The target is the DNA-binding protein HU-beta from Burkholderiaceae.

Target sequence: MNKQELVDAVASATGTSKAAAAEAIDAFISTVTQAVVSGDSVQFVGFGTFSTGARAARTGRNPKTGDTIQIAAAKTVKFTAGKAFKDLVNQ

Starting binder sequence: SLIKEIIRLFKLFIKITEIAKNGSAKDVLKYLKEEAKNPEMQNVLIDNLDIILLFVAVLPKLSPKEKKKFKKELEKIIKEAKELNKKAASQ

In silico complex, binder last:
């Protein structure tokens, strides 16, 4: 499912125009993005939480030379599903 | 169900976006105050106060001062919704 198909599905489910659904989806994406970038989290009760995660620094190997290389730590974006969502997936 | 609660939340987002496009924070608060009287919407508002505040915060027509005042007024609306919800549950 791509973004346009999501917009069409939301418009149908809410009984609203595709234009109105698209504007709200864009604002939602902006909301989640700005909050997580600023170090906040976005919680939907029962559904889940968007937040910042972390990937630790580590060593790896160059596959051509066998030399060790250093791989830097990074921030990640994560979604943690809530119980109701997990239960629904296993229904 | 979780799916119905998410659909109701997105209806709220769509309506907030439309009202804010053509009106003001006062008009959004008036809409939310009326939705707080709807038993189907009370839990949506109560459970999702934080995401609703974050969503309003990205809307370009509201100044930082209006957003702060909006938070105070929405918290009052949610408090009243909790009382209406509690009263309905005990009947």
């Amino acid at each position: 499912m791509n973004k346009q198909e999501l917009v069409d599905a939301v418009a149908s489910a809410t009984g609203t125009s595709k234009a109105a659904a698209a504007e709200a989806i864009d604002a939602f994406i902006s909301t989640v993005t700005q909050a997580v970038v600023s170090g906040d989290s976005v919680q939907f009760v029962g559904f889940g939480t968007f937040s910042t995660g972390a990937r630790a620094a580590r060593t790896g190997r160059n596959p051509k030379t066998g030399d060790t290389i250093q791989i830097a730590a990074a921030k990640t974006v994560k979604f943690t599903a809530g119980k109701a969502f997990k239960d629904l997936v296993n229904q | 169900s979780l799916i119905k609660e998410i659909i109701r939340l997105f209806k709220l987002f769509i309506k907030i976006t439309e009202i804010a496009k053509n009106g003001s924070a006062k008009d959004v608060l008036k809409y939310l105050k009326e939705e707080a009287k709807n038993p189907e919407m009370q839990n949506v508002l109560i459970d999702n106060l934080d995401i609703i505040l974050l969503f309003v915060a990205v809307l370009p027509k509201l100044s930082p001062k209006e957003k702060k005042k909006f938070k105070k007024e929405l918290e009052k609306i949610i408090k009243e919704a909790k009382e209406l919800n509690k009263k309905a549950a005990s009947q």

Every structure and every effect on binding described here is a computer prediction, with nothing measured.

## Trial 1: Ile6 and Leu54

What happens when the binder takes Ile6 to Val and Leu54 to Tyr? Ile6, in helix 1, rests against target Phe47, while Leu54, in helix 3, only grazes target Thr31, Ala35 and the stretch from Asp40 to Val42.

The variant ranks lower than the starting design, which stays the incumbent, the design to beat. The model cannot place it reliably, and either substitution could be responsible.

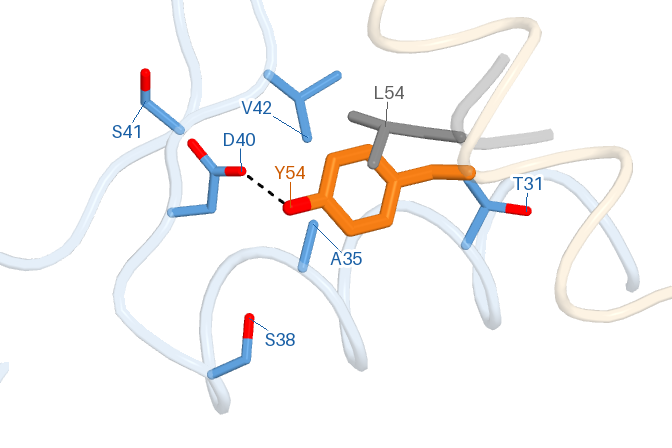
Leu54 to Tyr near target Thr31, Ala35 and Asp40, with the old side chain gray, the new one orange and target residues blue. Each close-up shows one of several predicted models, with close polar atoms joined by dashes; a bond that most other predictions lack is treated as absent in the text.

## Trial 2: Phe13 and Val58

How does the binder fare with Phe13 to Tyr and Val58 to Ile? Phe13, in helix 1, brushes target Ala24, Phe28 and Phe44. Val58, in helix 3, leans on target Thr31.

By the model, it is less likely to bind, and its position on the target becomes uncertain. Both side chains grow, so crowding is possible, but their effects cannot be separated.

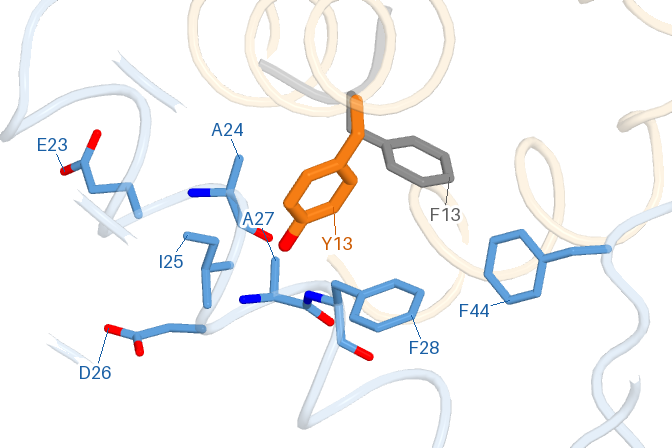
Phe13 to Tyr, overlaid on the earlier design's pose, near target Ala24, Phe28 and Phe44.

## Trial 3: Ile3

What does Ile3 to Tyr do? This helix 1 residue makes only glancing contact with target Leu88.

Predicted affinity falls, and no dependable binding arrangement emerges. So faint an original contact does not explain the loss, though the bulky ring may fit poorly.

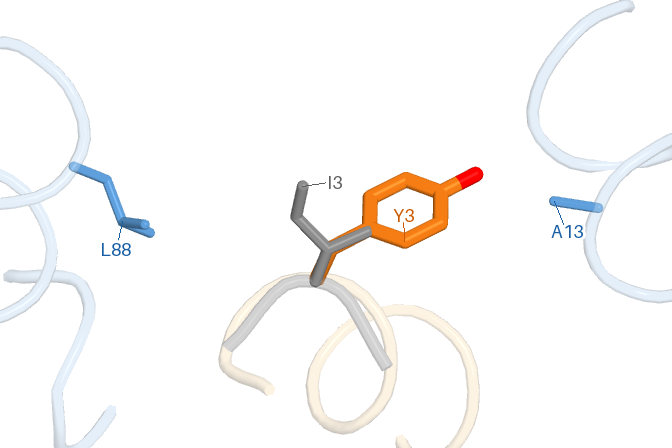
Ile3 to Tyr, with target Ala13 and Leu88.

## Trial 4: Phe55

What follows from Phe55 to Leu? The ring projects from helix 3 onto Ala27 and Phe28 in a target helix.

The design ranks lower and cannot be placed with confidence. Leucine is also hydrophobic, which suggests that the ring's size or flat shape matters here.

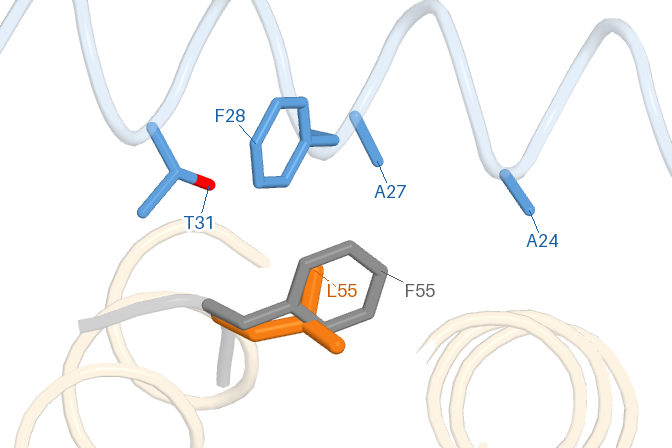
Phe55 to Leu beside target Ala27 and Phe28.

## Trial 5: Ile3 and Phe55

How does Phe55 to Leu behave alongside Ile3 to Val? In the incumbent, Phe55 covers target Ala27 and Phe28, and Ile3 just reaches target Leu88.

Predicted affinity falls again, with the pose unresolved. Leu55 was unfavorable alone and may account for this, leaving the effect of Val3 unknown.

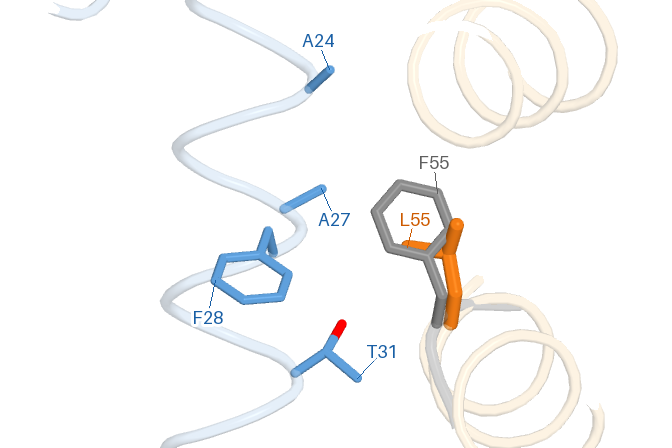
Phe55 to Leu, with target Ala24, Ala27, Phe28 and Thr31.

## Trial 6: Leu2 and Ile51

What comes of Leu2 to Thr together with Ile51 to Glu? Leu2, at the start of helix 1, nestles among target Gly46, Phe47, Ala84, Phe85 and Leu88. Ile51, in helix 3, lies against the target's strand residues Val42 and Phe44.

The model judges this variant less likely to bind and finds no trustworthy placement. Both substitutions bring polar groups to greasy surfaces, so either could be costly.

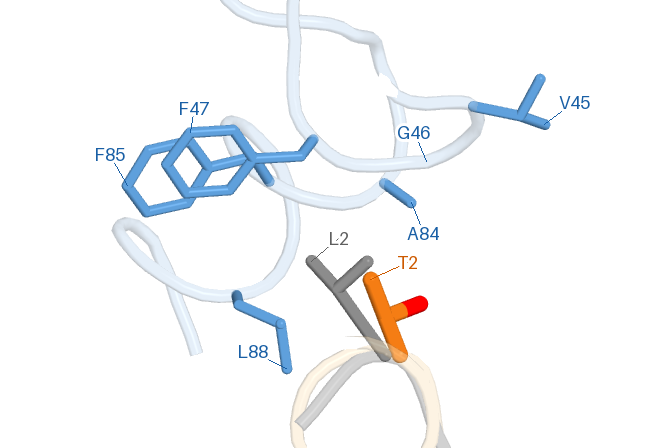
Leu2 to Thr among target Phe47, Ala84, Phe85 and Leu88.

## Trial 7: Thr17

What is the effect of Thr17 to Ser? This helix 1 threonine sits against target Glu23.

The ranking is about level, and the incumbent stays. Ser17 only skims target Glu23 and Ala24, and binder Ile7 loses its contact with target Thr14. Apparently neither loss matters much.

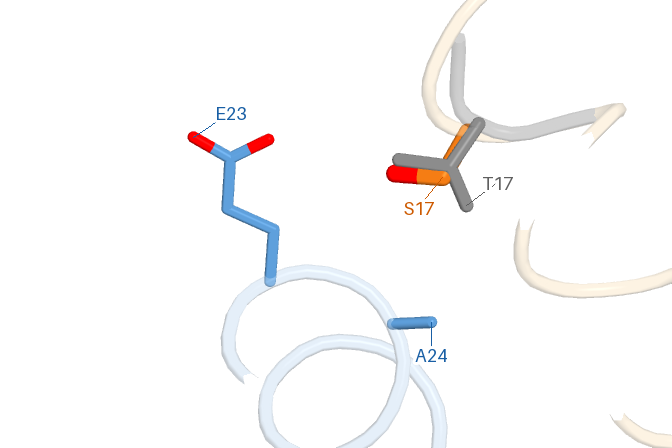
Thr17 to Ser beside target Glu23 and Ala24.

## Trial 8: Ile14

How does the interface respond to Ile14 to Trp? From helix 1, Ile14 fits among target Thr14, Thr16, Ala20, Ala21 and Ala24.

The variant ranks lower, and the model is unsure where it sits. Those small target residues probably form a hollow too tight for tryptophan.

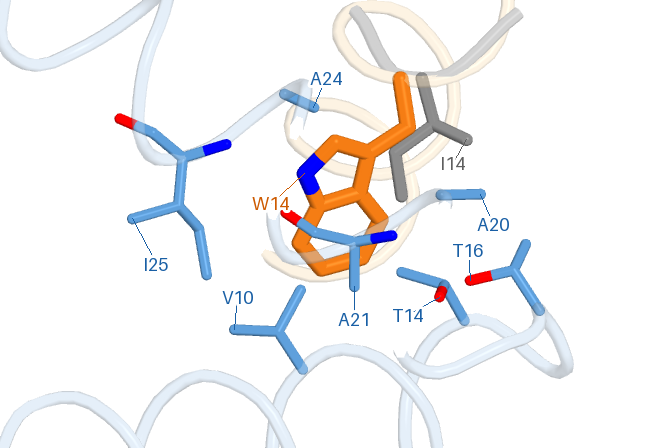
Ile14 to Trp, overlaid on the earlier design's pose, among target Thr14, Thr16, Ala20, Ala21 and Ala24.

## Trial 9: Leu2

What changes with Leu2 to Phe? The leucine occupies the pocket lined by target Gly46, Phe47, Ala84, Phe85 and Leu88.

Predicted affinity rises, and this design becomes the incumbent. Phe2 keeps the same neighbors, probably filling the pocket more fully and pairing well with its aromatic rings. Elsewhere, binder Phe13 settles against target Phe28, while binder Ile7 leaves target Thr14.

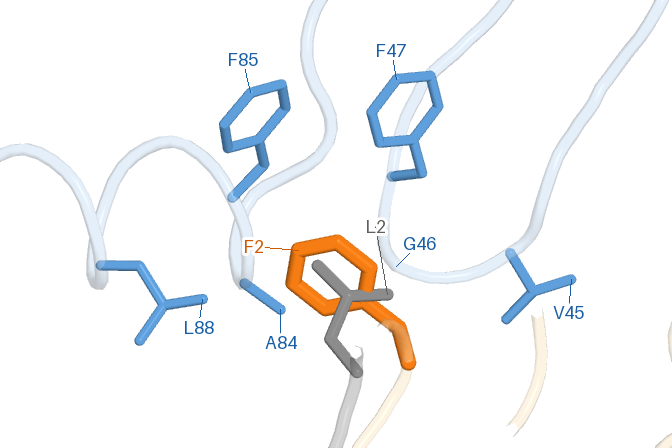
Leu2 to Phe among target Gly46, Phe47, Ala84, Phe85 and Leu88.

## Trial 10: Ile6

What does the model make of Ile6 to Arg? The isoleucine contacts the ring of target Phe47.

It finds the variant far less likely to bind and cannot settle on a pose. A likely reason is the cost of shielding a charged group from water in a hydrophobic site.

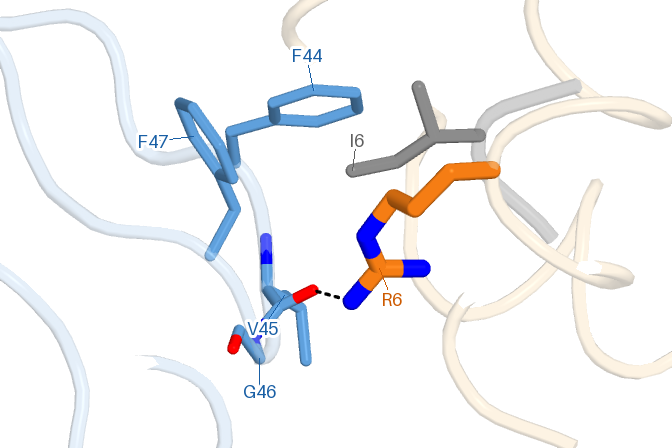
Ile6 to Arg near target Phe44 and Phe47.

## Trial 11: Ile6

And what about Ile6 to Met? Again the residue replaced is the isoleucine resting on target Phe47.

This design ranks higher and takes over as incumbent, carrying Phe2 and Met6. The methionine reaches target Phe44 as well as Phe47. Its flexible, uncharged chain seems well suited to lying across both rings.

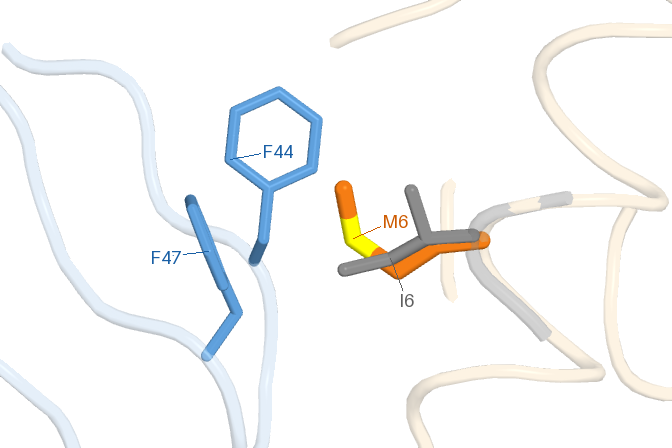
Ile6 to Met beside target Phe44 and Phe47.

## Trial 12: Met6 and Ile46

Where do Met6 to Leu and Ile46 to Asn leave the binder? Met6 spans target Phe44 and Phe47, whereas binder Ile46, in helix 3, has no lasting contact with the target.

Predicted affinity is about unchanged, so the incumbent is kept. Leu6 touches both rings, and Asn46 stays clear of the target. This suggests that hydrophobic coverage of the rings counts for more than methionine's sulfur.

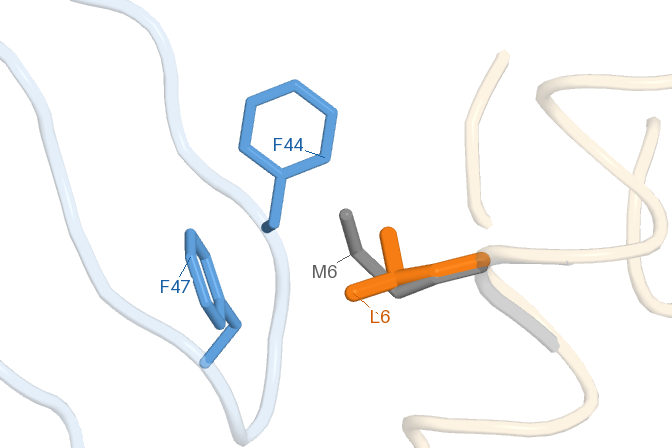
Met6 to Leu beside target Phe44 and Phe47.

## Trial 13: Phe10 and Val58

What results from Phe10 to Tyr with Val58 to Lys? Phe10, in helix 1, meets target Phe28, and Val58 presses on target Thr31.

The pair ranks far lower, with no reliable model of the complex. A buried hydroxyl at position 10 or a charge at position 58 might disrupt packing, but the trial cannot tell which.

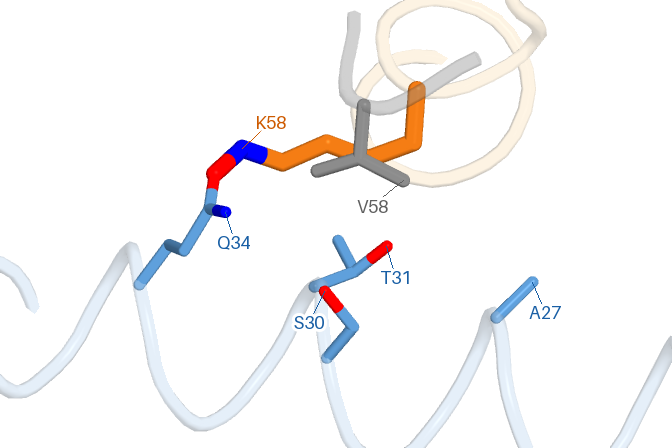
Val58 to Lys near target Ala27, Ser30, Thr31 and Gln34.

## Trial 14: Thr17 and Leu54

How do Thr17 to Val and Leu54 to Lys play out? Thr17 touches target Glu23, and Leu54 lies loosely beside target Thr31, Ala35, Asp40 and Val42.

By the model, the design is more likely to bind, and both substitutions join Phe2 and Met6 in the new incumbent. Val17 contacts target Glu23 and Ala24. Lys54 runs along target Ala35 and forms a salt bridge with target Asp40, in a loop. Binder Val58 also gains target Ala27, although binder Phe13 eases away from target Phe28 and binder Asp50 comes near the similarly charged Asp40. Added nonpolar contact and the charge pair could each help, but neither substitution is tested alone.

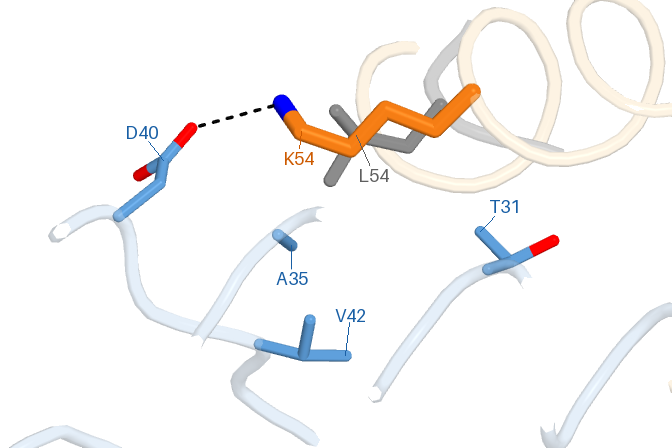
Leu54 to Lys near target Thr31, Ala35, Asp40 and Val42.

## Trial 15: Glu75

What does the charge reversal Glu75 to Lys bring? Glu75 is in the binder's helix 4 and makes no persistent target contact.

The variant ranks about the same and is not adopted. Lys75 is also out of contact, which probably explains the indifference.

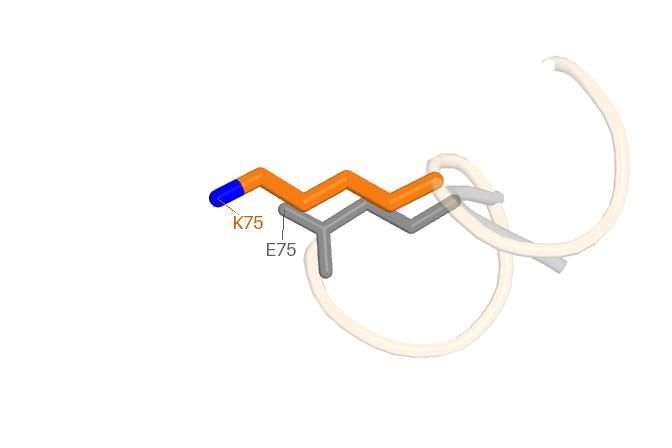
Glu75 to Lys, with no target residue close enough to draw.

## Trial 16: Phe2

What happens with Phe2 to Glu? The ring sits among target Gly46, Phe47, Ala84, Phe85 and Leu88.

Predicted affinity falls steeply. Glu2 touches only the target's loop residues Val45 and Gly46, abandoning the hydrophobic pocket, presumably because a carboxylate favors water. New contacts from binder Ile3 to target Leu88 and from binder Phe10 to target Val10 do not compensate.

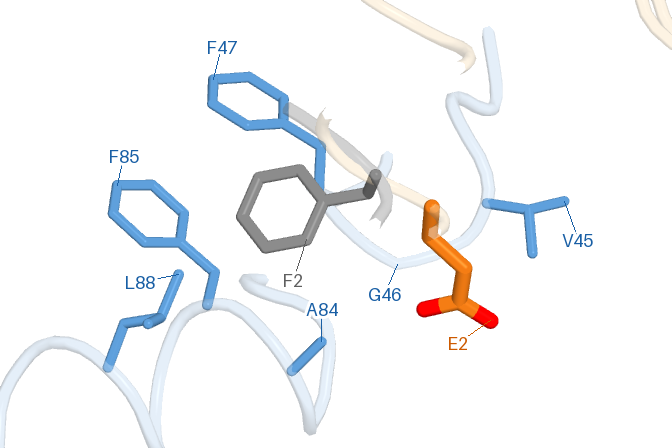
Phe2 to Glu, with target Val45, Gly46, Phe47, Phe85 and Leu88.

## Trial 17: Ser24 and Asn48

How is the binder affected by Ser24 to Gly and Asn48 to Glu? Ser24 is in a loop without regular target contact, and Asn48, in helix 3, brushes target Phe44.

The design ranks lower. Gly24 remains off the interface, and Glu48 grazes target Gln43 instead of Phe44. These small contact changes do not explain the result.

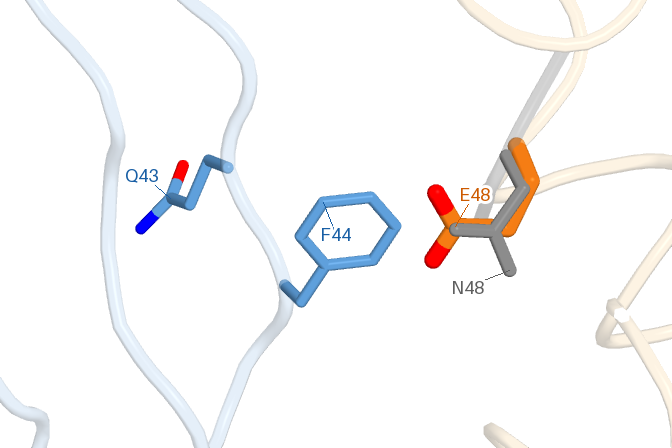
Asn48 to Glu near target Gln43 and Phe44.

## Trial 18: Phe10 and Phe13

What do Phe10 to Val and Phe13 to Tyr do together? Phe10 lies against target Phe28, while Phe13 lightly touches target Ala24 and Phe28.

The model makes this variant far less likely to bind. Val10 contacts target Thr14 in place of Phe28. Tyr13 rests on target Ala24 and Ala27 and hydrogen-bonds to the backbone of Ala24 and Phe28. Binder Ile3 gains target Leu88 and binder Asp50 moves away from target Asp40, but binder Glu18 and Val58 lose target Ala20 and Ala27, respectively. The new hydrogen bonds apparently cannot offset the disturbed packing, though the blame cannot be assigned to one substitution.

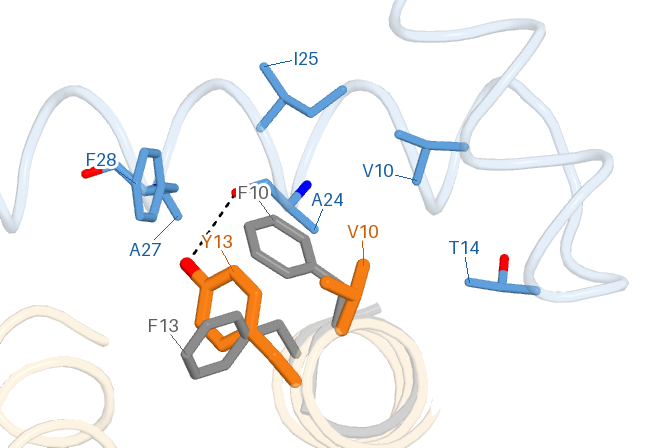
Phe10 to Val and Phe13 to Tyr, with target Thr14, Ala24, Ala27 and Phe28.

## Trial 19: Asn43

What difference does Asn43 to Asp make? This helix 3 residue has no sustained contact with the target.

Predicted affinity holds roughly steady, and the incumbent remains. Asp43 likewise stays off the target, so its charge probably has little to act on.

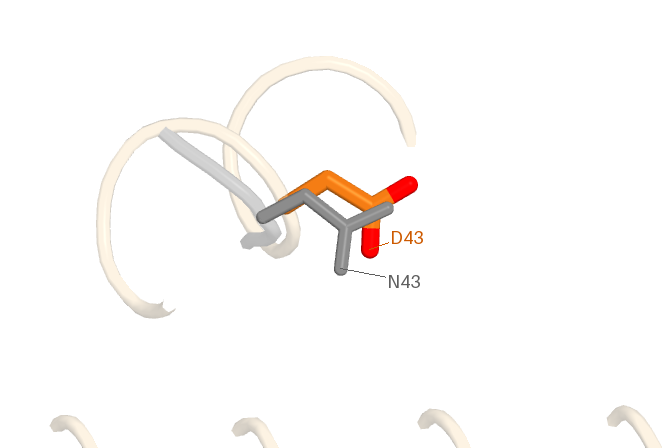
Asn43 to Asp, with no target residue near enough to show.

## The resulting design

The best design is the incumbent from trial 14, carrying Leu2 to Phe, Ile6 to Met, Thr17 to Val and Leu54 to Lys. It ranks far higher than the start, and its interface is predicted with confidence.

Final binder sequence: SFIKEMIRLFKLFIKIVEIAKNGSAKDVLKYLKEEAKNPEMQNVLIDNLDIILKFVAVLPKLSPKEKKKFKKELEKIIKEAKELNKKAASQ

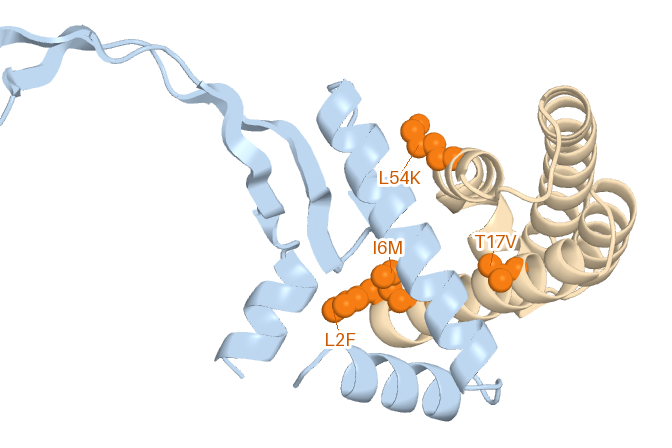
The final complex, with the target pale blue, the binder pale orange and side chains that differ from the start as orange spheres.

## What the predictions favor

The predictions favor a largely hydrophobic face formed by binder helices 1 and 3. Position 2 does best with phenylalanine in the pocket of target Phe47, Ala84, Phe85 and Leu88. Position 6 suits methionine, or apparently leucine, across target Phe44 and Phe47. Position 55 prefers phenylalanine to leucine beside target Phe28, and position 14 prefers isoleucine to tryptophan among the target's alanines and threonines. Binder Phe10, Phe13, Ile51 and Val58 look worth keeping, though they were only changed in pairs.

Charges appear to belong at the rim, where binder Lys21 pairs with target Glu23 and binder Lys54 with target Asp40. Lys54 is favored in combination with the small, nonpolar Val17.

The computed outcomes argue most strongly against glutamate at position 2 and arginine at position 6, and also against bulky aromatics at positions 3 and 14. Changing charge away from the interface, at positions 43 and 75, offers no clear predicted gain.